# Shaping a minibinder against ScpB

The target is ScpB, a subunit of the bacterial SMC-Scp complex: MSNSLKLIIESLLFAASEPLAPRQIHALLPGNDLKEIKDVLQELKNEYEGMKRSFTIKEVAKGYQFRTLPRYRPYISKMLSTTPTRLSRAALETLAIIAYKQPAIRQEVERLRGVDVGGILRVLLKKGLIRIVGRKALPGRPIIYGTTGRFLEFFDLKDLSSLPTLKEIEELGVGEEEP

The starting design is a 63-residue minibinder: MKKSRKERREEAKRLARSGDPDDRKEALRFYRDMAASGDFPDDYDPEELLMILAFLFLLFISQ

Here is the predicted structure of the unmutated complex.
Amino acid sequence: MSNSLKLIIESLLFAASEPLAPRQIHALLPGNDLKEIKDVLQELKNEYEGMKRSFTIKEVAKGYQFRTLPRYRPYISKMLSTTPTRLSRAALETLAIIAYKQPAIRQEVERLRGVDVGGILRVLLKKGLIRIVGRKALPGRPIIYGTTGRFLEFFDLKDLSSLPTLKEIEELGVGEEEP
Amino acid sequence: MKKSRKERREEAKRLARSGDPDDRKEALRFYRDMAASGDFPDDYDPEELLMILAFLFLLFISQ
């Protein structure tokens, strides 16, 4: 019953290649209440946290996903012979502005960066870290940019509220001379 | 008292993962100093990149 639902949801998370949101699971299991599914997900997450294994269930990109613990990343990377995704400093700078200022137009990004960002925007679009949200109601109808679900996955974020808050980072900027 | 850069980086990672706001501030200070030196890690770690991302935004809003 509820144990049966728990095992079903566990198997879905195990088989899934990307995070599963409660609504996605509900679409597969319409006979179960969405609240019931959310409760089971939290129960599973708590259970795996208590097991002290090499992996856990983590909330990422508004969904749930099995993830290995960070300390084992070097071993897993070696086995998979993967090259980590790298972002240049310029790409990170541009991404930072979009992440905190979204919805953002190219002009706003260029104003803060002090340089042309066309090439970097193309790179970030190609990597799927940003997306075109729409066009702003201004002369020229400039393209509006925002971040993606892949951005959330890339940074292991539950949602955008998990970004360090402006208050936290402003406190560091005010106190340049820390002992 | 005298910690290596590797030891300070590992402590910053632990602090960033703790969820405590004061620990996050301490981790941000390390990544602020790392970013100022231009010395980013070449083995990417999501929580480290997140702290660097936040610091880079701070640099732009403080101009």

The site is a largely helical surface of the target, where nonpolar residues such as Leu92, Ala96, Phe155 and Ile169 are bordered by charged ones, including Arg86, Arg89, Asp156 and Glu168. The binder meets it with helix 2, helix 3 and the loop between them. Below, residues numbered up to 63 are the binder's, and higher numbers are the target's.

All structures and binding effects described here are computed, not measured. Each candidate is compared with the parent sequence, the best design up to that point.

## Helix 2 and the C-terminus

What follows from mutating Arg24 to Tyr and Ala35 to Gly, both in helix 2? Predicted affinity is lower, and the candidate cannot be placed reliably. Tyrosine cannot reproduce the salt bridge from Arg24 to target Glu168, while glycine may loosen the helix near target Arg89. Either could be responsible.

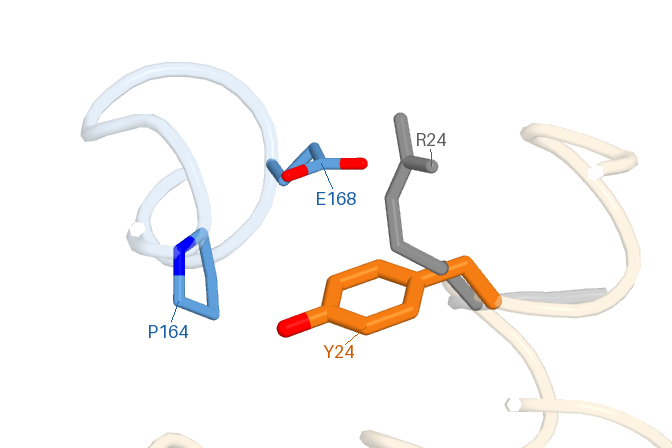
Arg24 to Tyr, overlaid on the parent's pose near Pro164 and Glu168, with the old side chain gray, the new one orange and target residues blue. Dashes in these pictures mark polar contacts in a single prediction; the text counts only contacts that most of the models share.

How does Gln63 to Arg, at the C-terminus, fare? It is predicted to be neutral. Glutamine only grazes target Leu112, and arginine finds no lasting partner, so little seems to be at stake. The parent sequence stays.

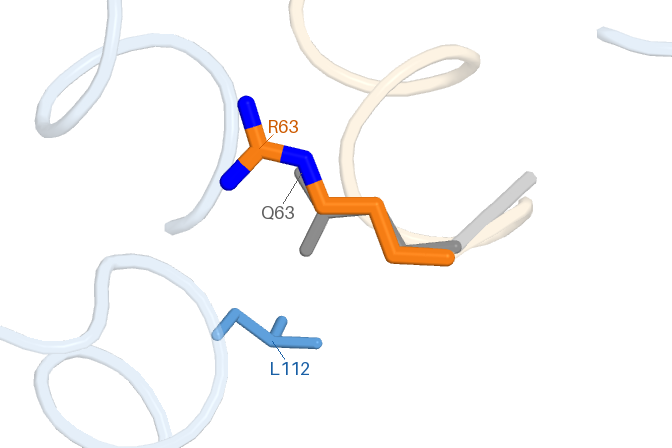
Gln63 to Arg beside target Leu112.

## Helix 3 and its flanks

What does Ala54 to Glu do in helix 3? It is predicted to be severely damaging, leaving no dependable pose. Alanine nestles against target Pro164 and Ile169, where a longer, charged side chain probably lacks both room and water.

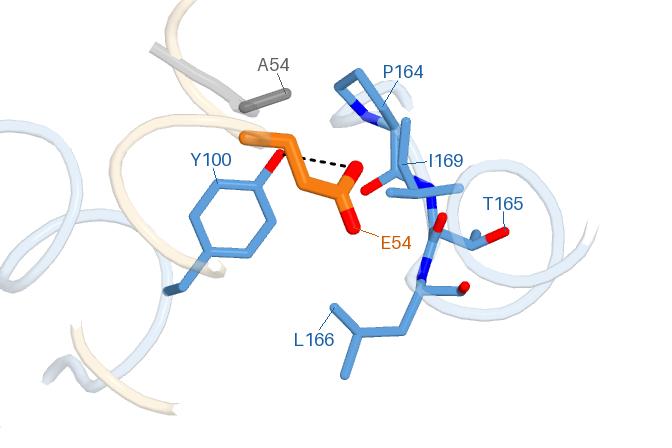
Ala54 to Glu near target Tyr100, Pro164 and Ile169.

Suppose Asp42 to Asn, in the loop, accompanies Leu53 to Phe, in helix 3? The modelled interaction gets weaker. Residue 42 still touches target Arg86 but loses its backbone hydrogen bond. Phe53 keeps leucine's neighbors, Leu95, Ala96, Phe151 and Phe155, and adds Leu92. The ring may crowd this pocket, though the two effects cannot be separated.

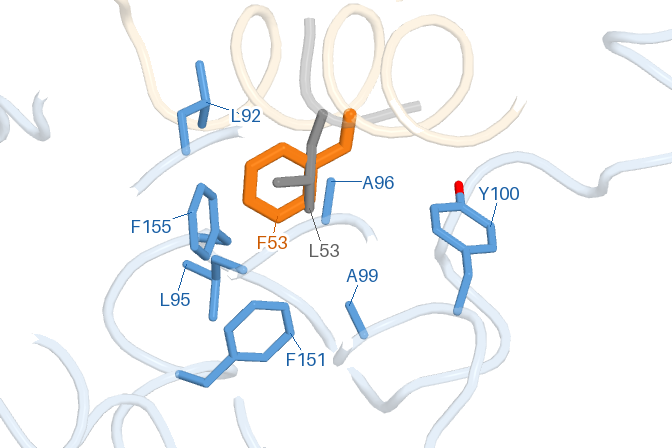
Leu53 to Phe among target Leu92, Ala96, Phe151 and Phe155.

What about Arg29 to Phe in helix 2? Predicted affinity is about the same. The ring retains contact with target Leu172 and reaches Glu176, Glu177 and Glu178, but this acidic tail probably offers an aromatic group little useful burial.

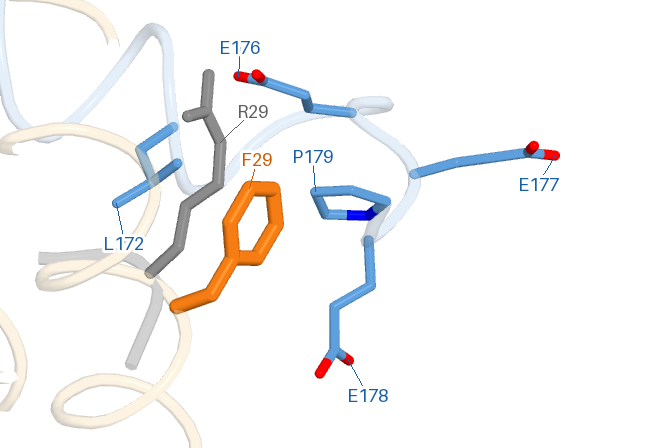
Arg29 to Phe near target Leu172 and Glu176 through Pro179.

And its neighbor, Leu28 to Met? This is predicted to be tolerated, without improving on the parent sequence. Methionine loses target Ile169 but keeps Leu172, apparently an adequate nonpolar substitute. Elsewhere, Asp42 trades its backbone hydrogen bond to target Arg86 for a salt bridge.

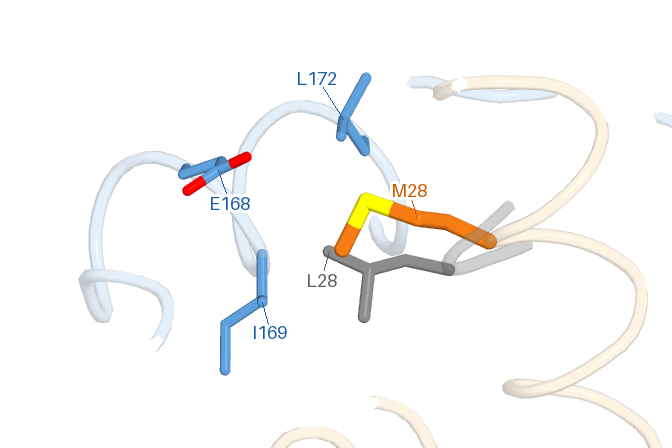
Leu28 to Met beside target Glu168, Ile169 and Leu172.

What happens with Arg32 to Gln in helix 2 and Pro46 to Ile at the start of helix 3? Predicted affinity is far lower, and the pose becomes uncertain. In the parent, Arg32 hydrogen-bonds to the backbone of target Leu172, and Pro46 rests against Arg73, Phe155 and Asp156. Glutamine may fall short, or branched isoleucine may fit poorly.

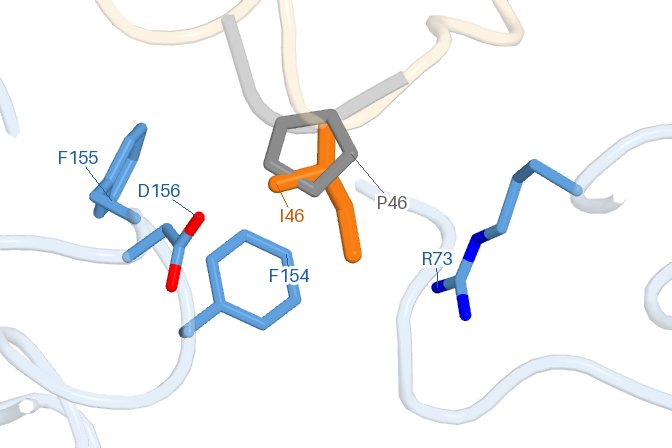
Pro46 to Ile near target Arg73, Phe155 and Asp156.

What is the effect of Leu50 to Ala in helix 3? The modelled interaction gets stronger. Leucine presses against target Phe155, Leu157 and Pro164, whereas alanine only brushes these and Leu163. Meanwhile, binder Leu28 reaches Pro164 and Phe55 reaches Leu172, although Leu49 loses Phe154. Removing bulk may let the binder settle more comfortably. This candidate becomes the parent sequence.

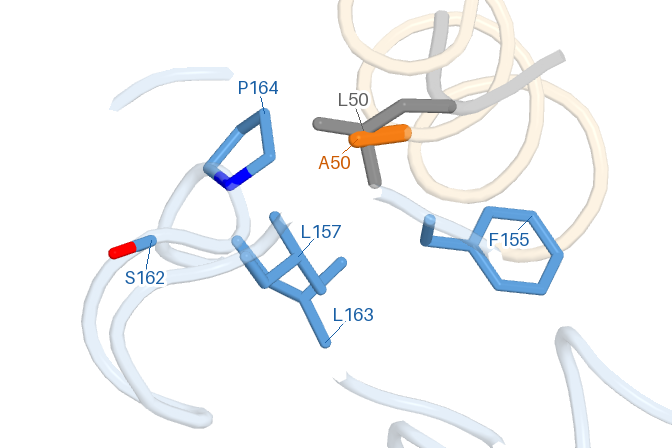
Leu50 to Ala beside target Phe155, Leu157, Leu163 and Pro164.

## The rim and the connecting loop

How does Gln63 to Arg behave in this background? It is again predicted to be neutral and is not kept. Arginine now hydrogen-bonds to the backbone of target Leu112, but a bond from a mobile chain end may barely outcompete water.

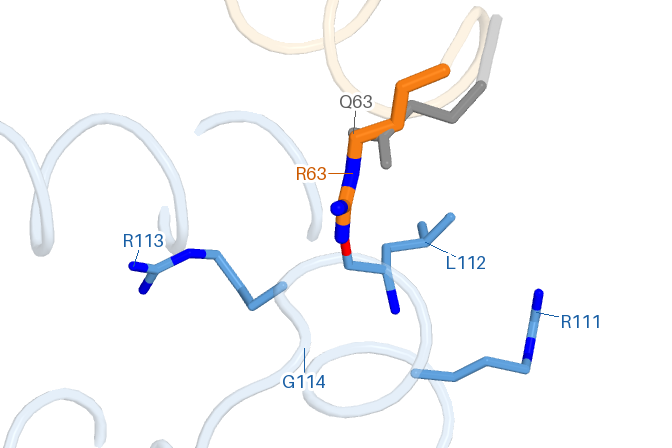
Gln63 to Arg near target Arg111, Leu112 and Arg113.

What comes of Phe40 to Arg in the loop? Predicted affinity holds steady, so the parent sequence remains. The ring's contact with target Arg89 gives way to a positive charge near Arg86. A new backbone hydrogen bond from binder Ala35 to Arg89 may offset the repulsion.

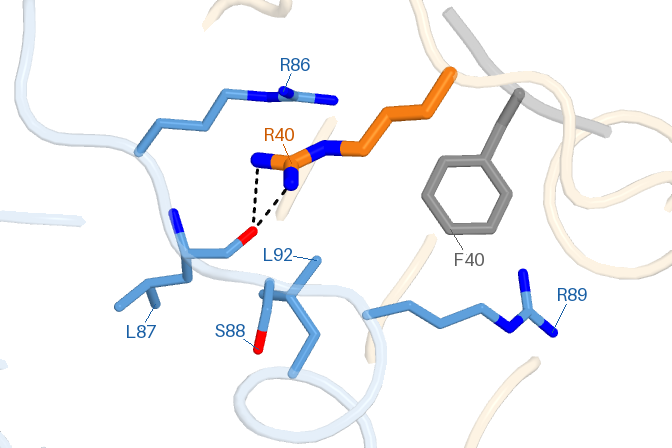
Phe40 to Arg near target Arg86, Arg89 and Leu92.

## Along the length of helix 3

Consider Gly38 to Glu in the loop with Phe57 to Leu in helix 3: what results? The pair is predicted to be deleterious. Gly38 skims target Arg89, and glutamate makes no stable contact. Leu57 retains Ile97, Tyr100 and Leu166 but loses Ala96 and Lys101, while binder Phe60 slips off Ile97. Underfilling at position 57 is a plausible cause, though not an isolated one.

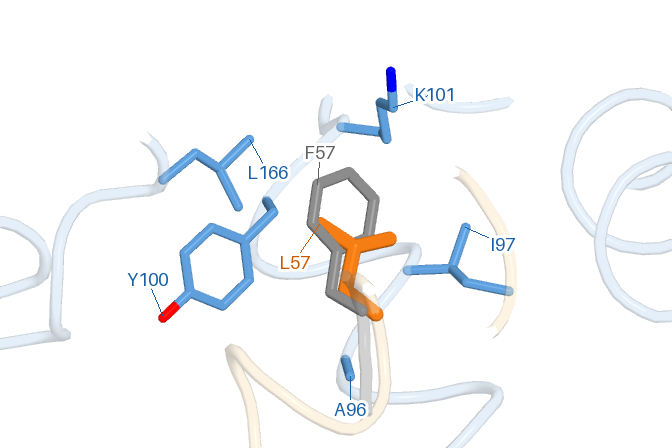
Phe57 to Leu among target Ala96, Ile97, Tyr100, Lys101 and Leu166.

What if helix 3 carries both Glu47 to Ile and Leu53 to Lys? The modelled interaction gets much weaker, with no trustworthy pose. Replacing Glu47 removes a like charge near target Asp156, but lysine would bring a charge among Leu92, Ala96, Phe151 and Phe155. Burying that charge is the likelier problem.

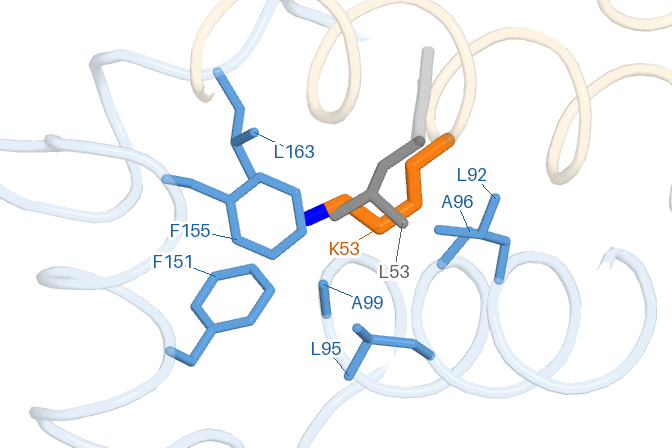
Leu53 to Lys among target Leu92, Ala96, Phe151 and Phe155.

How does Pro46 to Gly turn out? It is predicted to be advantageous and is carried forward. Proline's packing against target Phe155 and Asp156 is replaced by a backbone hydrogen bond to Asp156. Binder Glu47 no longer crowds that acid, although Asp45 now approaches it. Glycine has the backbone NH that proline lacks and, unlike isoleucine, adds no bulk, which may permit a closer approach.

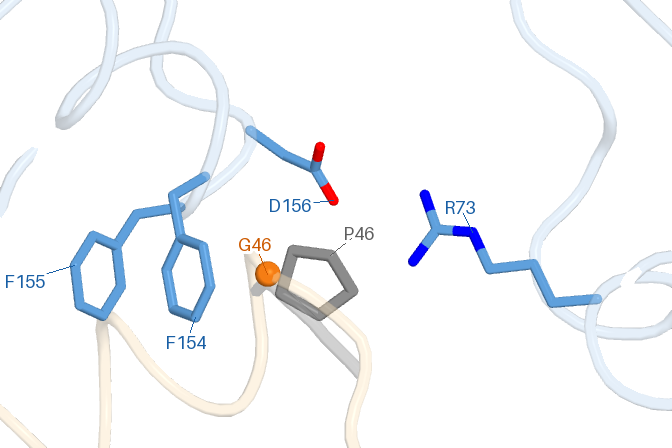
Pro46 to Gly near target Arg73, Phe155 and Asp156.

What do Ala50 to Val and Leu53 to Met do together? Predicted affinity is lower. Valine extends beyond target Phe155 to Leu157, Leu163 and Pro164, and methionine adds Leu95 to leucine's contacts. Touching more does not guarantee a better fit. Renewed crowding at position 50 would agree with the earlier leucine result, but methionine may contribute too.

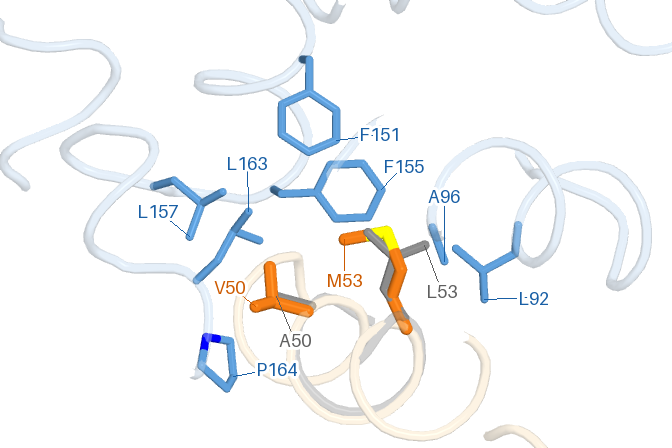
Leu53 to Met and Ala50 to Val near target Leu92, Phe151, Phe155 and Pro164.

And Asp45 to Thr with Phe60 to Leu, at opposite ends of helix 3? The combination is predicted to be beneficial and becomes the parent sequence. Threonine keeps contact with target Pro70 while removing a negative charge near Asp156, to which the backbone of binder Glu47 now hydrogen-bonds. Leu60 holds Glu93 and Ile97 but releases Leu112 and Arg113, and binder Ile61 takes up Leu112. Charge relief, repacking or both could explain the gain.

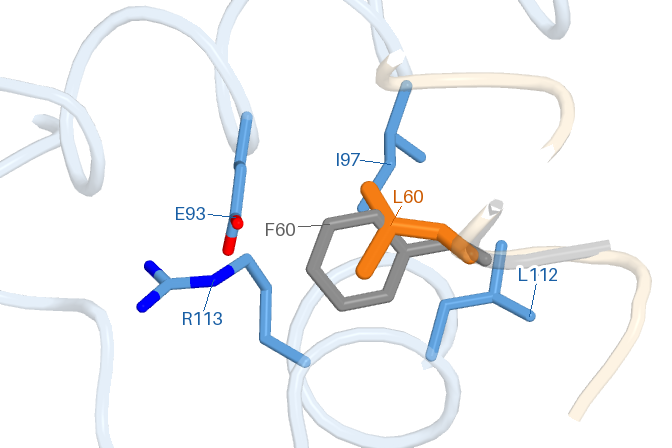
Phe60 to Leu beside target Glu93, Ile97, Leu112 and Arg113.

What does Leu53 to Ala do? It is predicted to be tolerated, with no gain, so leucine stays. Alanine abandons target Leu92, Phe151 and Phe155 and scarcely reaches Ala96. The contacts do not explain why this costs so little.

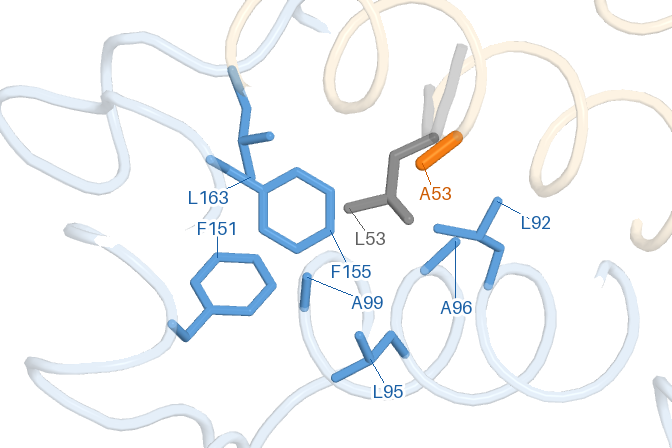
Leu53 to Ala near target Leu92, Ala96, Phe151 and Phe155.

What follows from Leu28 to Arg in helix 2 with Phe57 to Val in helix 3? The pair is predicted to be strongly deleterious. Arg28 lies against nonpolar target Ile169 and Leu172, while Val57 loses Ile97 and Lys101. The Arg24 salt bridge to Glu168 and the Glu47 backbone bond to Asp156 also disappear. A poorly placed charge and an underfilled pocket may both contribute.

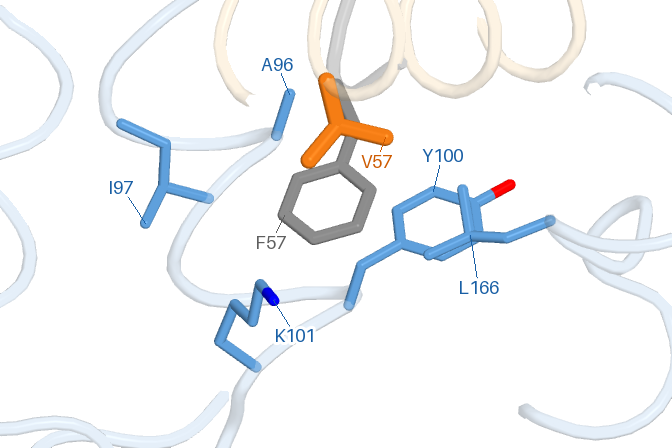
Phe57 to Val among target Ala96, Ile97, Tyr100, Lys101 and Leu166.

## The whole interface

The best design combines Leu50 to Ala, Pro46 to Gly, Asp45 to Thr and Phe60 to Leu: MKKSRKERREEAKRLARSGDPDDRKEALRFYRDMAASGDFPDDYTGEELAMILAFLFLLLISQ

Its predicted affinity is far higher than the starting design's, and its interface is modelled with confidence.

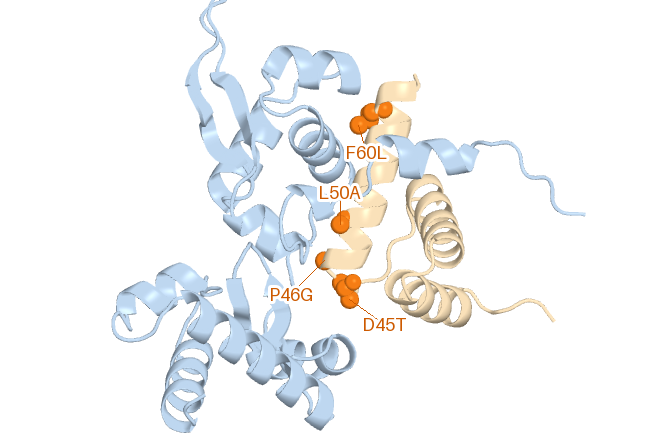
The final complex, with the target pale blue, the binder pale orange and side chains that differ from the start as orange spheres.

The predictions favor a largely nonpolar helix 3 with small residues where it runs close to the target: alanine at 50 against Phe155, and alanine at 54 against Tyr100, Pro164 and Ile169. Position 57 appears to want a large ring spanning Ala96 to Lys101, although smaller residues appear only in double mutants. Position 53 accepts leucine or alanine, and leucine suits 60.

Near target Asp156, they favor glycine at 46 and an uncharged residue at 45, with the binder's backbone supplying hydrogen bonds. Helix 2 retains Arg24 for Glu168, and a nonpolar residue at 28 and Arg32 for Leu172, though neither arginine is tested alone.

The models argue against charge at 54 and probably at 53 and 28, and against bulk at 50. The peripheral contacts tried at 29, 40 and 63 bring no predicted gain.